A surface that mixes greasy side chains with charged and polar ones poses a chemical problem: a binder must cover the former while leaving the latter a partner or access to water. Here that surface belongs to a DUF3291 domain-containing protein from an Acidobacteriota bacterium, and the binder is a nanobody.

Target: MPKPNKWKFFKDADEAREYVVLLSYLPLKKFRTIPKFLRATSKIEKQLSESQGLIGYSLHAELLKKKFWTLSVWEDRKSLGAFVSHLPHRQTMIDLAYAMSQTKFTDWAVKGSDVPPDWDGAKRHMASE

Starting nanobody: QVQLQESGGGLVEAGGSLRLSCLGSGLISSIYGVGWFRQAPGKEREFVASIFSDDGSTNYADSVKGRFTISRDNAKNTVYLQMSSLKPEDTAVYYCAGLKRTHNFVWGQGTQVTVSS

Co-folded model of the target and the binder:
Amino acid sequence: MPKPNKWKFFKDADEAREYVVLLSYLPLKKFRTIPKFLRATSKIEKQLSESQGLIGYSLHAELLKKKFWTLSVWEDRKSLGAFVSHLPHRQTMIDLAYAMSQTKFTDWAVKGSDVPPDWDGAKRHMASE
Amino acid sequence: QVQLQESGGGLVEAGGSLRLSCLGSGLISSIYGVGWFRQAPGKEREFVASIFSDDGSTNYADSVKGRFTISRDNAKNTVYLQMSSLKPEDTAVYYCAGLKRTHNFVWGQGTQVTVSS
């Protein structure tokens, strides 16, 4: 089973506090677009590292299946919304629209004691929607 | 649901100009970004230009910068691509795509642009 990347944390989670988790699913149509996608991912990682309200994130690449996932934890929905709807993230979605199959973004609340969320649990949560 | 329809394609001589339209209908409010793409025979579909509804910001592929202009007319629910200084290399089927707030895409059917030498 391919492994997700190690979590990067920018803040500690307060165990009693509630946070917002985002799981994004980005499937590519063809293997040959993977290099362009990975270059775009580097820009998104810089955006993440500079985003207010980010607690931490983890990336997961299923290269043989051309499936790419991001799991992130945010202080609130305002912080999450700012990341998703600003540069470079929103332009990256447009730039790569031709190369992607059906994408999906799912968010939900978790307690700080459950940070970081379990990857398998997160994927099951998206599948149940 | 939302639908997009391109129009304005045709045959034009090199150095000429053409304006494409991407007309939206249905749940237009579900779209917050529109991109133009093109696909030449035997090639992959490529990005051309984009515009976002919230701040009107635009972006262009390097191959079209200075020659193409994307714009939006909110009263007509239409996004335009003004193409000038056209080259034979611009020959392609042009598509518009809308980025929905749910982060998936809706595509138009395409309009053919042919630039003769």
């Amino acid at each position: 089973m391919p492994k997700p990347n190690k979590w990067k944390f920018f803040k500690d989670a307060d165990e009693a506090r509630e946070y917002v988790v985002l799981l994004s699913y980005l499937p590519l149509k063809k293997f040959r677009t993977i290099p362009k996608f990975l270059r775009a991912t580097s820009k998104i990682e810089k955006q993440l590292s500079e985003s207010q309200g980010l607690i931490g994130y983890s990336l997961h690449a299923e290269l043989l299946k051309k499936k790419f996932w991001t799991l992130s934890v945010w202080e609130d929905r305002k912080s999450l919304g700012a990341f998703v709807s600003h540069l470079p993230h929103r332009q990256t979605m447009i730039d790569l629209a031709y190369a992607m199959s059906q994408t999906k973004f799912t968010d939900w609340a978790v307690k700080g004691s459950d940070v970081p969320p379990d990857w398998d649990g997160a994927k099951r949560h998206m599948a149940s929607e | 649901q939302v639908q997009l329809q391109e129009s304005g394609g045709g045959l034009v001589e090199a150095g000429g100009s053409l304006r494409l339209s991407c007309l939206g209908s249905g749940l237009i409010s579900s779209i917050y970004g529109v991109g133009w793409f093109r696909q030449a025979p035997g090639k992959e579909r490529e990005f051309v230009a984009s515009i976002f509804s919230d701040d009107g910001s635009t972006n262009y592929a390097d191959s079209v910068k200075g020659r193409f202009t994307i714009s939006r007319d909110n009263a007509k629910n239409t996004v335009y691509l003004q193409m000038s200084s056209l080259k034979p290399e611009d020959t392609a089927v042009y598509y518009c795509a809308g980025l929905k707030r749910t982060h998936n895409f809706v595509w138009g059917q395409g309009t053919q642009v042919t630039v003769s030498s």

All structures and binding outcomes here come from computed predictions, not measurements. Numbering runs sequentially along each chain, without an antibody scheme. Each variant mutates the working design, the best nanobody so far, and is compared with it.

Problem: Does His103Gly, in CDR3, hurt predicted binding?

Solution: No, it helps. Histidine packs against target Val84 and Phe105. Glycine gives up that packing but keeps the backbone hydrogen bond to target Thr103, while binder Thr102 gains a backbone-to-backbone bond with target Phe105. Removing the side chain probably lets the loop settle against the target's strand. The working design adopts Gly103.

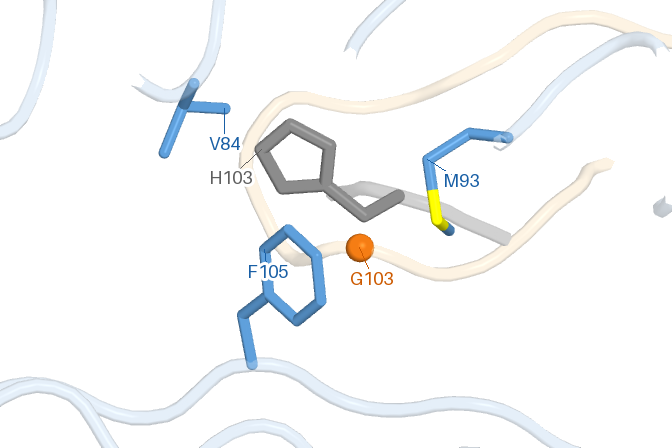
His103Gly near target Val84, Met93 and Phe105, with the old side chain gray, the new residue orange and target residues blue. Each close-up shows one of several predicted models, with close polar atoms joined by dashes; the text follows the consensus of the predictions, so the two can differ.

Problem: Assume Thr102Ser is introduced in CDR3. Is binding predicted to drop?

Solution: No, it stays about level. Serine keeps the bond to target Phe105, which uses only backbone atoms, though binder Tyr32 loses its hydrogen bond to the target's Val84 backbone. Thr102 stays.

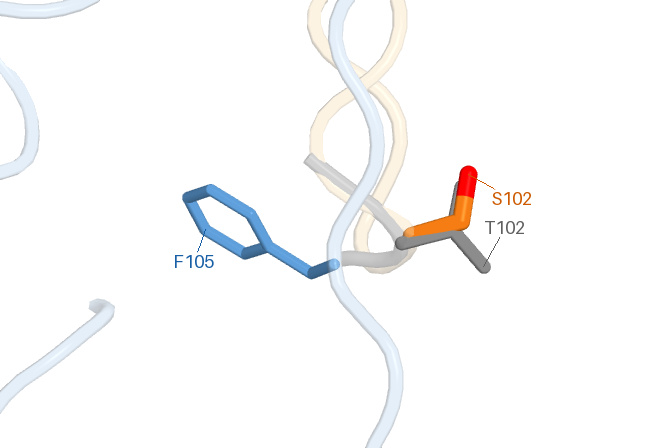
Thr102Ser beside target Phe105.

Problem: Are Asp54Pro in CDR2 and Thr102Lys in CDR3 together expected to strengthen binding?

Solution: No, it is about as strong, in a different pose. Proline loses aspartate's salt bridge to target Arg90 and only grazes Arg77 and Asp107. Lysine packs on target Gln102, replacing the backbone bond to Phe105. Neither mutation is kept.

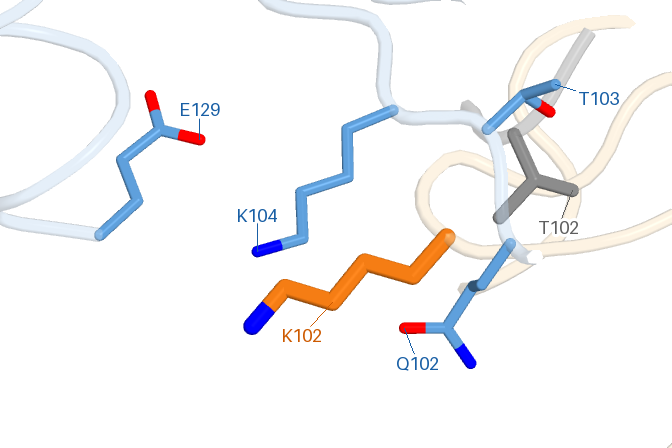
Thr102Lys near target Gln102, Thr103, Lys104 and Glu129, with the old binder laid onto the new pose.

Problem: How would you describe the predicted impact of Asn59Ser, in CDR2?

Solution: Negligible, most likely. Asparagine packs on target Gln91, which the shorter serine scarcely reaches, and binder Tyr32 loses its hydrogen bond. These contacts seem to matter little here. Asn59 stays.

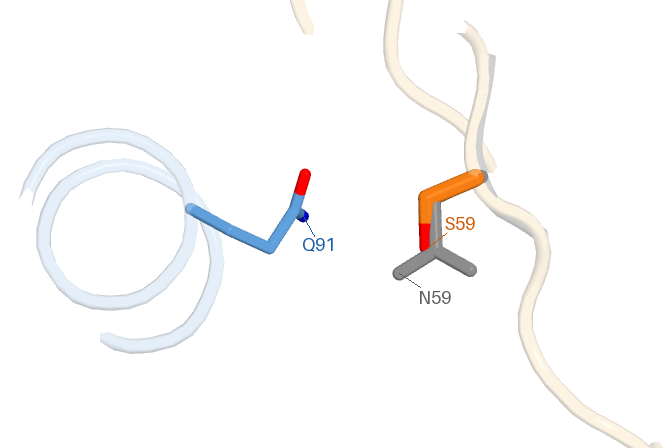
Asn59Ser beside target Gln91.

Problem: How would you characterise the modelled outcome of Asn59Phe?

Solution: Impaired binding. The ring packs on target Gln91, as asparagine does, and also reaches Leu87. Since serine is tolerated, a bulky nonpolar group may be a poor neighbour for the glutamine's amide. It is dropped.

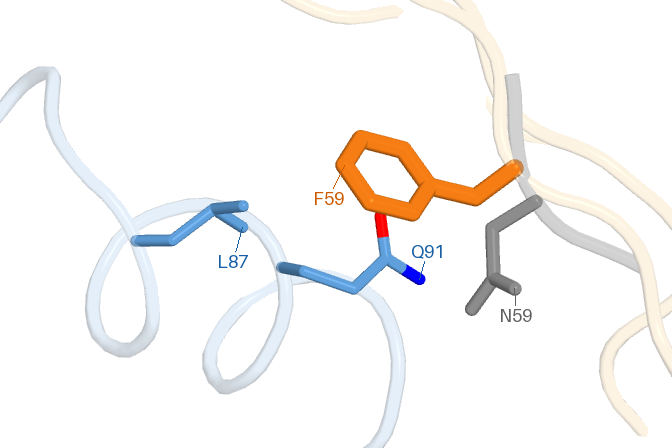
Asn59Phe with target Leu87 and Gln91.

Problem: Does Ser50Leu, in CDR2, hurt predicted binding?

Solution: Yes, severely. Serine hydrogen-bonds to target Gln91, which leucine's side chain cannot do. However, the variant has no reliable pose, so its contacts cannot establish the cause. It is set aside.

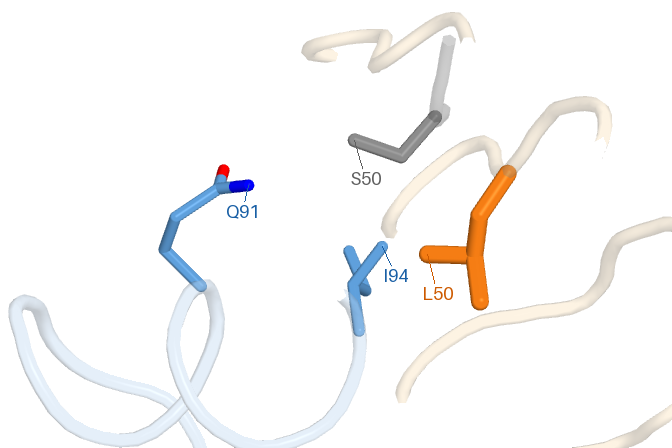
Ser50Leu near target Gln91 and Ile94.

Problem: Assume Leu99Tyr is introduced in CDR3. Is binding predicted to drop?

Solution: Yes, steeply. Leucine packs against Met93 and Ile94 on the target's helical face, whereas the tyrosine variant finds no convincing placement. A longer, rigid ring with a hydroxyl may not fit this greasy spot. Leu99 stays.

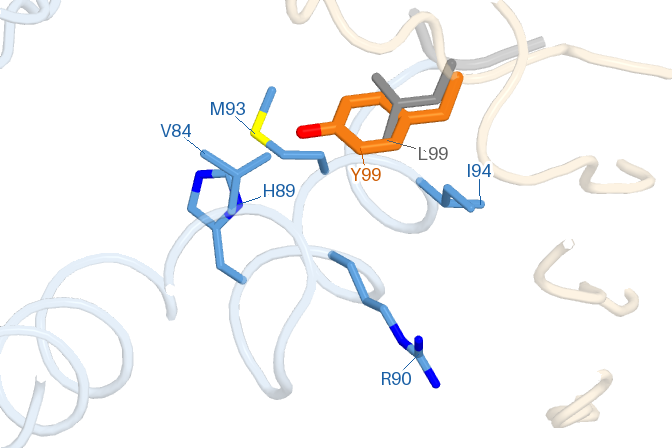
Leu99Tyr among target Val84, His89, Arg90, Met93 and Ile94.

Problem: Will Phe105Ser, in the binder's CDR3, strengthen the modelled interaction?

Solution: No, it becomes far weaker. Phenylalanine covers target Met93, Ile94, Ala97 and Met100, while serine only brushes Ala97. Binder Phe37 also loses Ala97, and Tyr32 its hydrogen bond. New bonds from binder Asn104 to target Thr103 apparently cannot replace the hydrophobic cover. The phenylalanine stays.

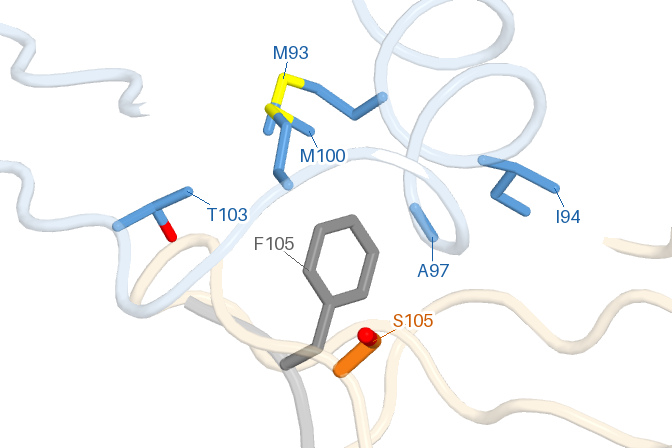
Binder Phe105Ser facing target Met93, Ile94, Ala97 and Met100.

Problem: How would you describe the predicted impact of Ser50His with Phe105Trp?

Solution: Probably negligible. Histidine trades serine's bond to target Gln91 for packing on Ile94, and tryptophan keeps only Ile94 of phenylalanine's partners. The pose shifts, and binder Glu44 switches its salt bridge from target Arg32 to Lys29. Gains and losses may cancel, and neither mutation is kept.

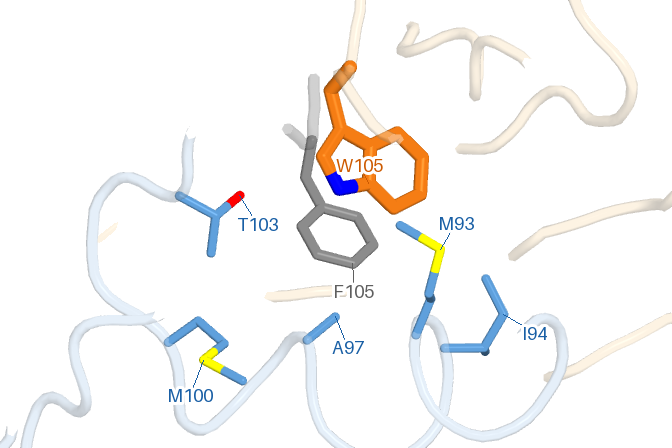
Binder Phe105Trp near target Met93, Ile94, Ala97 and Met100.

Problem: What binding outcome is predicted for Phe52Tyr in CDR2 with Asn104Tyr in CDR3?

Solution: Greatly impaired binding. Beforehand, Phe52 packs on target Arg90, Gln91 and Ile94, and Asn104 skims target Gln102 and Thr103. Afterwards no dependable pose emerges, and this variant cannot assign the loss to either tyrosine. The pair is dropped.

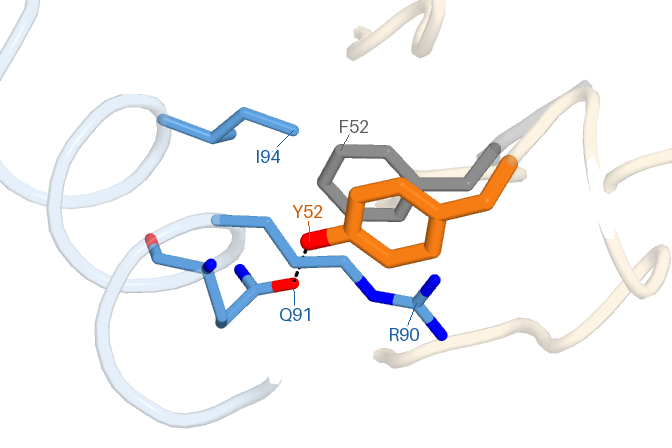
Phe52Tyr near target Arg90, Gln91 and Ile94.

Problem: Does Val34Ile, in CDR1, hurt predicted binding?

Solution: No, it is essentially unchanged. Valine only grazes target Ile94 and isoleucine makes no lasting contact, suggesting a peripheral position. Binder Tyr32 again loses its hydrogen bond. Val34 stays.

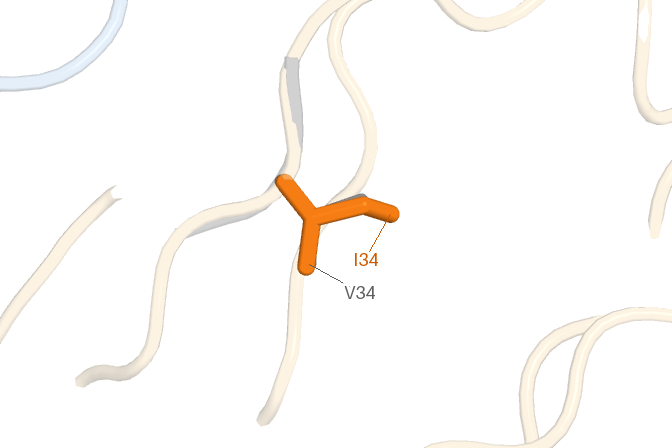
Val34Ile, with no target residue close enough to be drawn.

Problem: Assume Asn104Gly is introduced. Is binding predicted to drop?

Solution: No, it rises. Light contact with target Gln102 and Thr103 gives way to light contact with Met93 and Phe105. Binder Tyr32 gains packing on target Val84 and Arg90. Target Gln91 gains a hydrogen bond from binder Asn59, while losing Ser50's bond and the packing of Phe52 and Asn59. A second glycine may give CDR3 the flexibility to seat the nanobody better. Gly104 joins the working design.

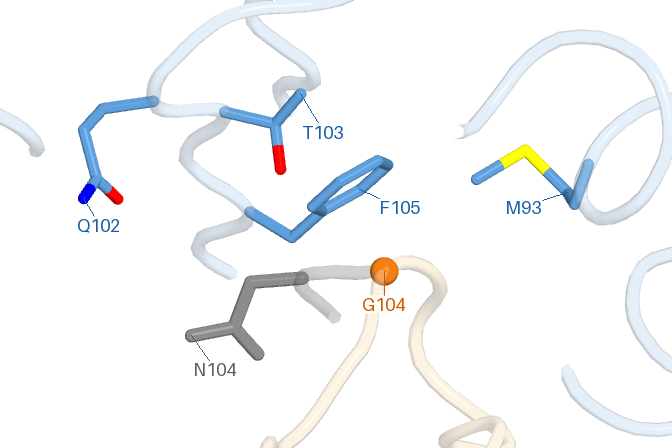
Asn104Gly near target Met93, Gln102, Thr103 and Phe105.

Problem: Are Arg101Asn and Gly103Met, both in CDR3, expected to strengthen binding?

Solution: No, they weaken it greatly. Like arginine, asparagine only skirts target Gly81 and Val84, and it loses the slight contact with Leu80. Methionine packs on target Leu22, Val84, His89, Met93 and Phe105, which glycine touches lightly at most. More contact need not mean better fit, though the two mutations cannot be separated here. Both are dropped.

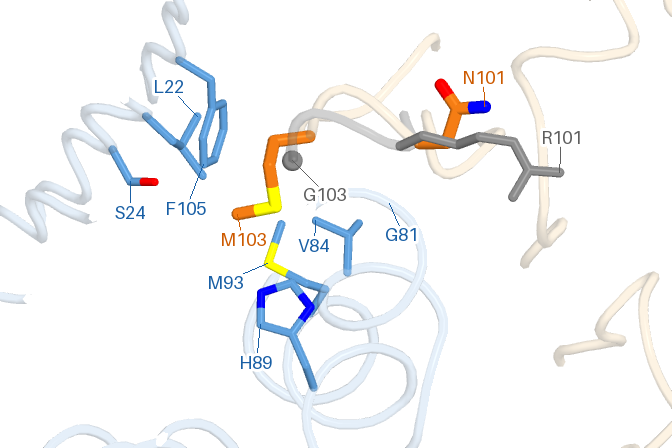
Gly103Met and Arg101Asn near target Leu22, Gly81, Val84, His89, Met93 and Phe105.

Problem: How would you describe the predicted impact of Tyr32Arg in CDR1 with Gly103Leu?

Solution: Strongly negative. Arginine keeps tyrosine's packing on target Val84 and Ser85 but loses the backbone hydrogen bond and the contact with Arg90, whose charge may repel it. Leucine adds packing on target Val84, His89 and Phe105, possibly crowding the loop. Either could be responsible, and neither is kept.

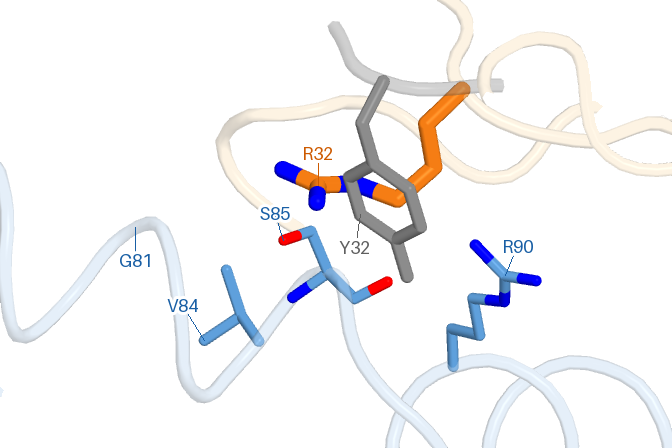
Tyr32Arg near target Gly81, Val84, Ser85 and Arg90.

Problem: How would you characterise the modelled outcome of Ser50Ile with Phe52Tyr?

Solution: Improved binding. Isoleucine packs on target Ile94, which serine now hardly reaches. Tyrosine keeps Arg90 but releases Ile94, as does binder Leu99. The salt bridges from binder Glu44 to target Arg32 and from binder Asp55 to target Arg90 disappear. Isoleucine plausibly suits the greasy Ile94, but neither mutation is tested alone, and the contacts do not explain why leucine fares so differently in the earlier design. The working design takes both.

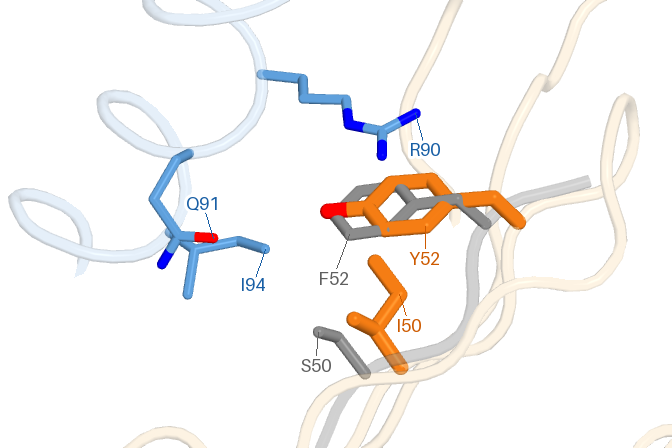
Ser50Ile and Phe52Tyr near target Arg90, Gln91 and Ile94.

Problem: Does Gly103Ile hurt predicted binding?

Solution: Yes, badly. Isoleucine packs on target Leu22, Val84, His89, Met93 and Phe105, far beyond glycine's reach, and binder Asp55 regains its salt bridge. Yet binder Thr102 loses its packing on target Asp107. As with histidine, methionine and leucine, bulk here may keep the loop from settling against the strand. Gly103 stays.

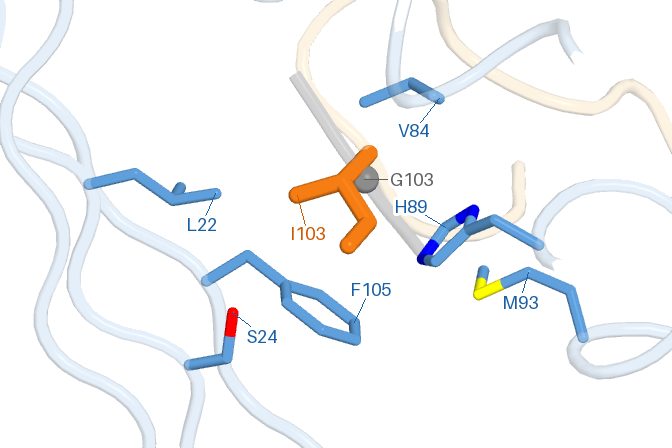
Gly103Ile among target Leu22, Val84, His89, Met93 and Phe105.

Problem: Assume Tyr52Asp is introduced. Is binding predicted to drop?

Solution: Yes, sharply. Tyrosine lies against target Arg90, and although aspartate offers an opposite charge, no credible pose remains. The arginine seems better served by an aromatic face, which phenylalanine also supplies. Tyr52 stays.

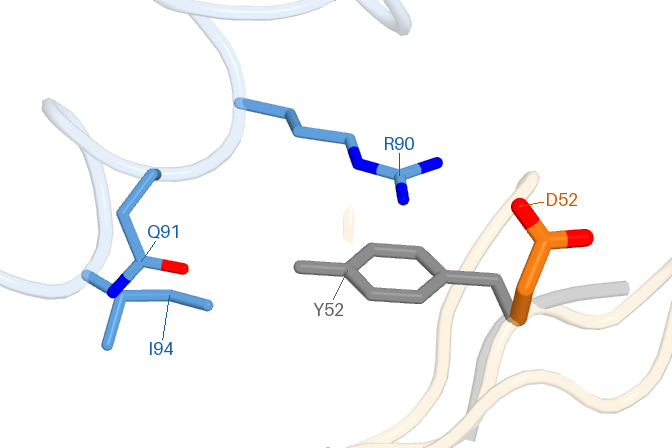
Tyr52Asp near target Arg90, Gln91 and Ile94, with the variant laid onto the earlier design's pose.

The best design overall carries Ser50Ile, Phe52Tyr, His103Gly and Asn104Gly. It is predicted to bind far better than the start, with a confidently modelled interface.

Final nanobody: QVQLQESGGGLVEAGGSLRLSCLGSGLISSIYGVGWFRQAPGKEREFVAIIYSDDGSTNYADSVKGRFTISRDNAKNTVYLQMSSLKPEDTAVYYCAGLKRTGGFVWGQGTQVTVSS

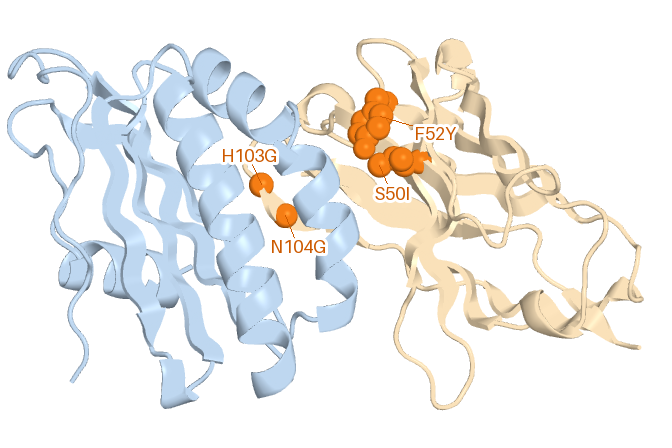
The final complex, with the target pale blue, the binder pale orange and side chains that differ from the start as orange spheres.

The predictions favor hydrophobic cover for the target's Met93, Ile94 and Ala97, supplied by binder Phe37, Phe47, Ile50 and Phe105. They favor aromatic rings against target Arg90, from binder Tyr32 and Tyr52, with Tyr32 also packing on Val84 and Ser85 and bonding to the Val84 backbone. Target Gln91 suits a small polar partner such as binder Asn59. In CDR3, glycines are preferred at 103 and 104, beside a Thr102 that rests on target Asp107.

The predictions disfavor bulk at binder position 103, leucine at 50, aspartate at 52, phenylalanine at 59, tyrosine at 99 and serine at 105. On this surface, they reward shape fit more consistently than added contacts or salt bridges.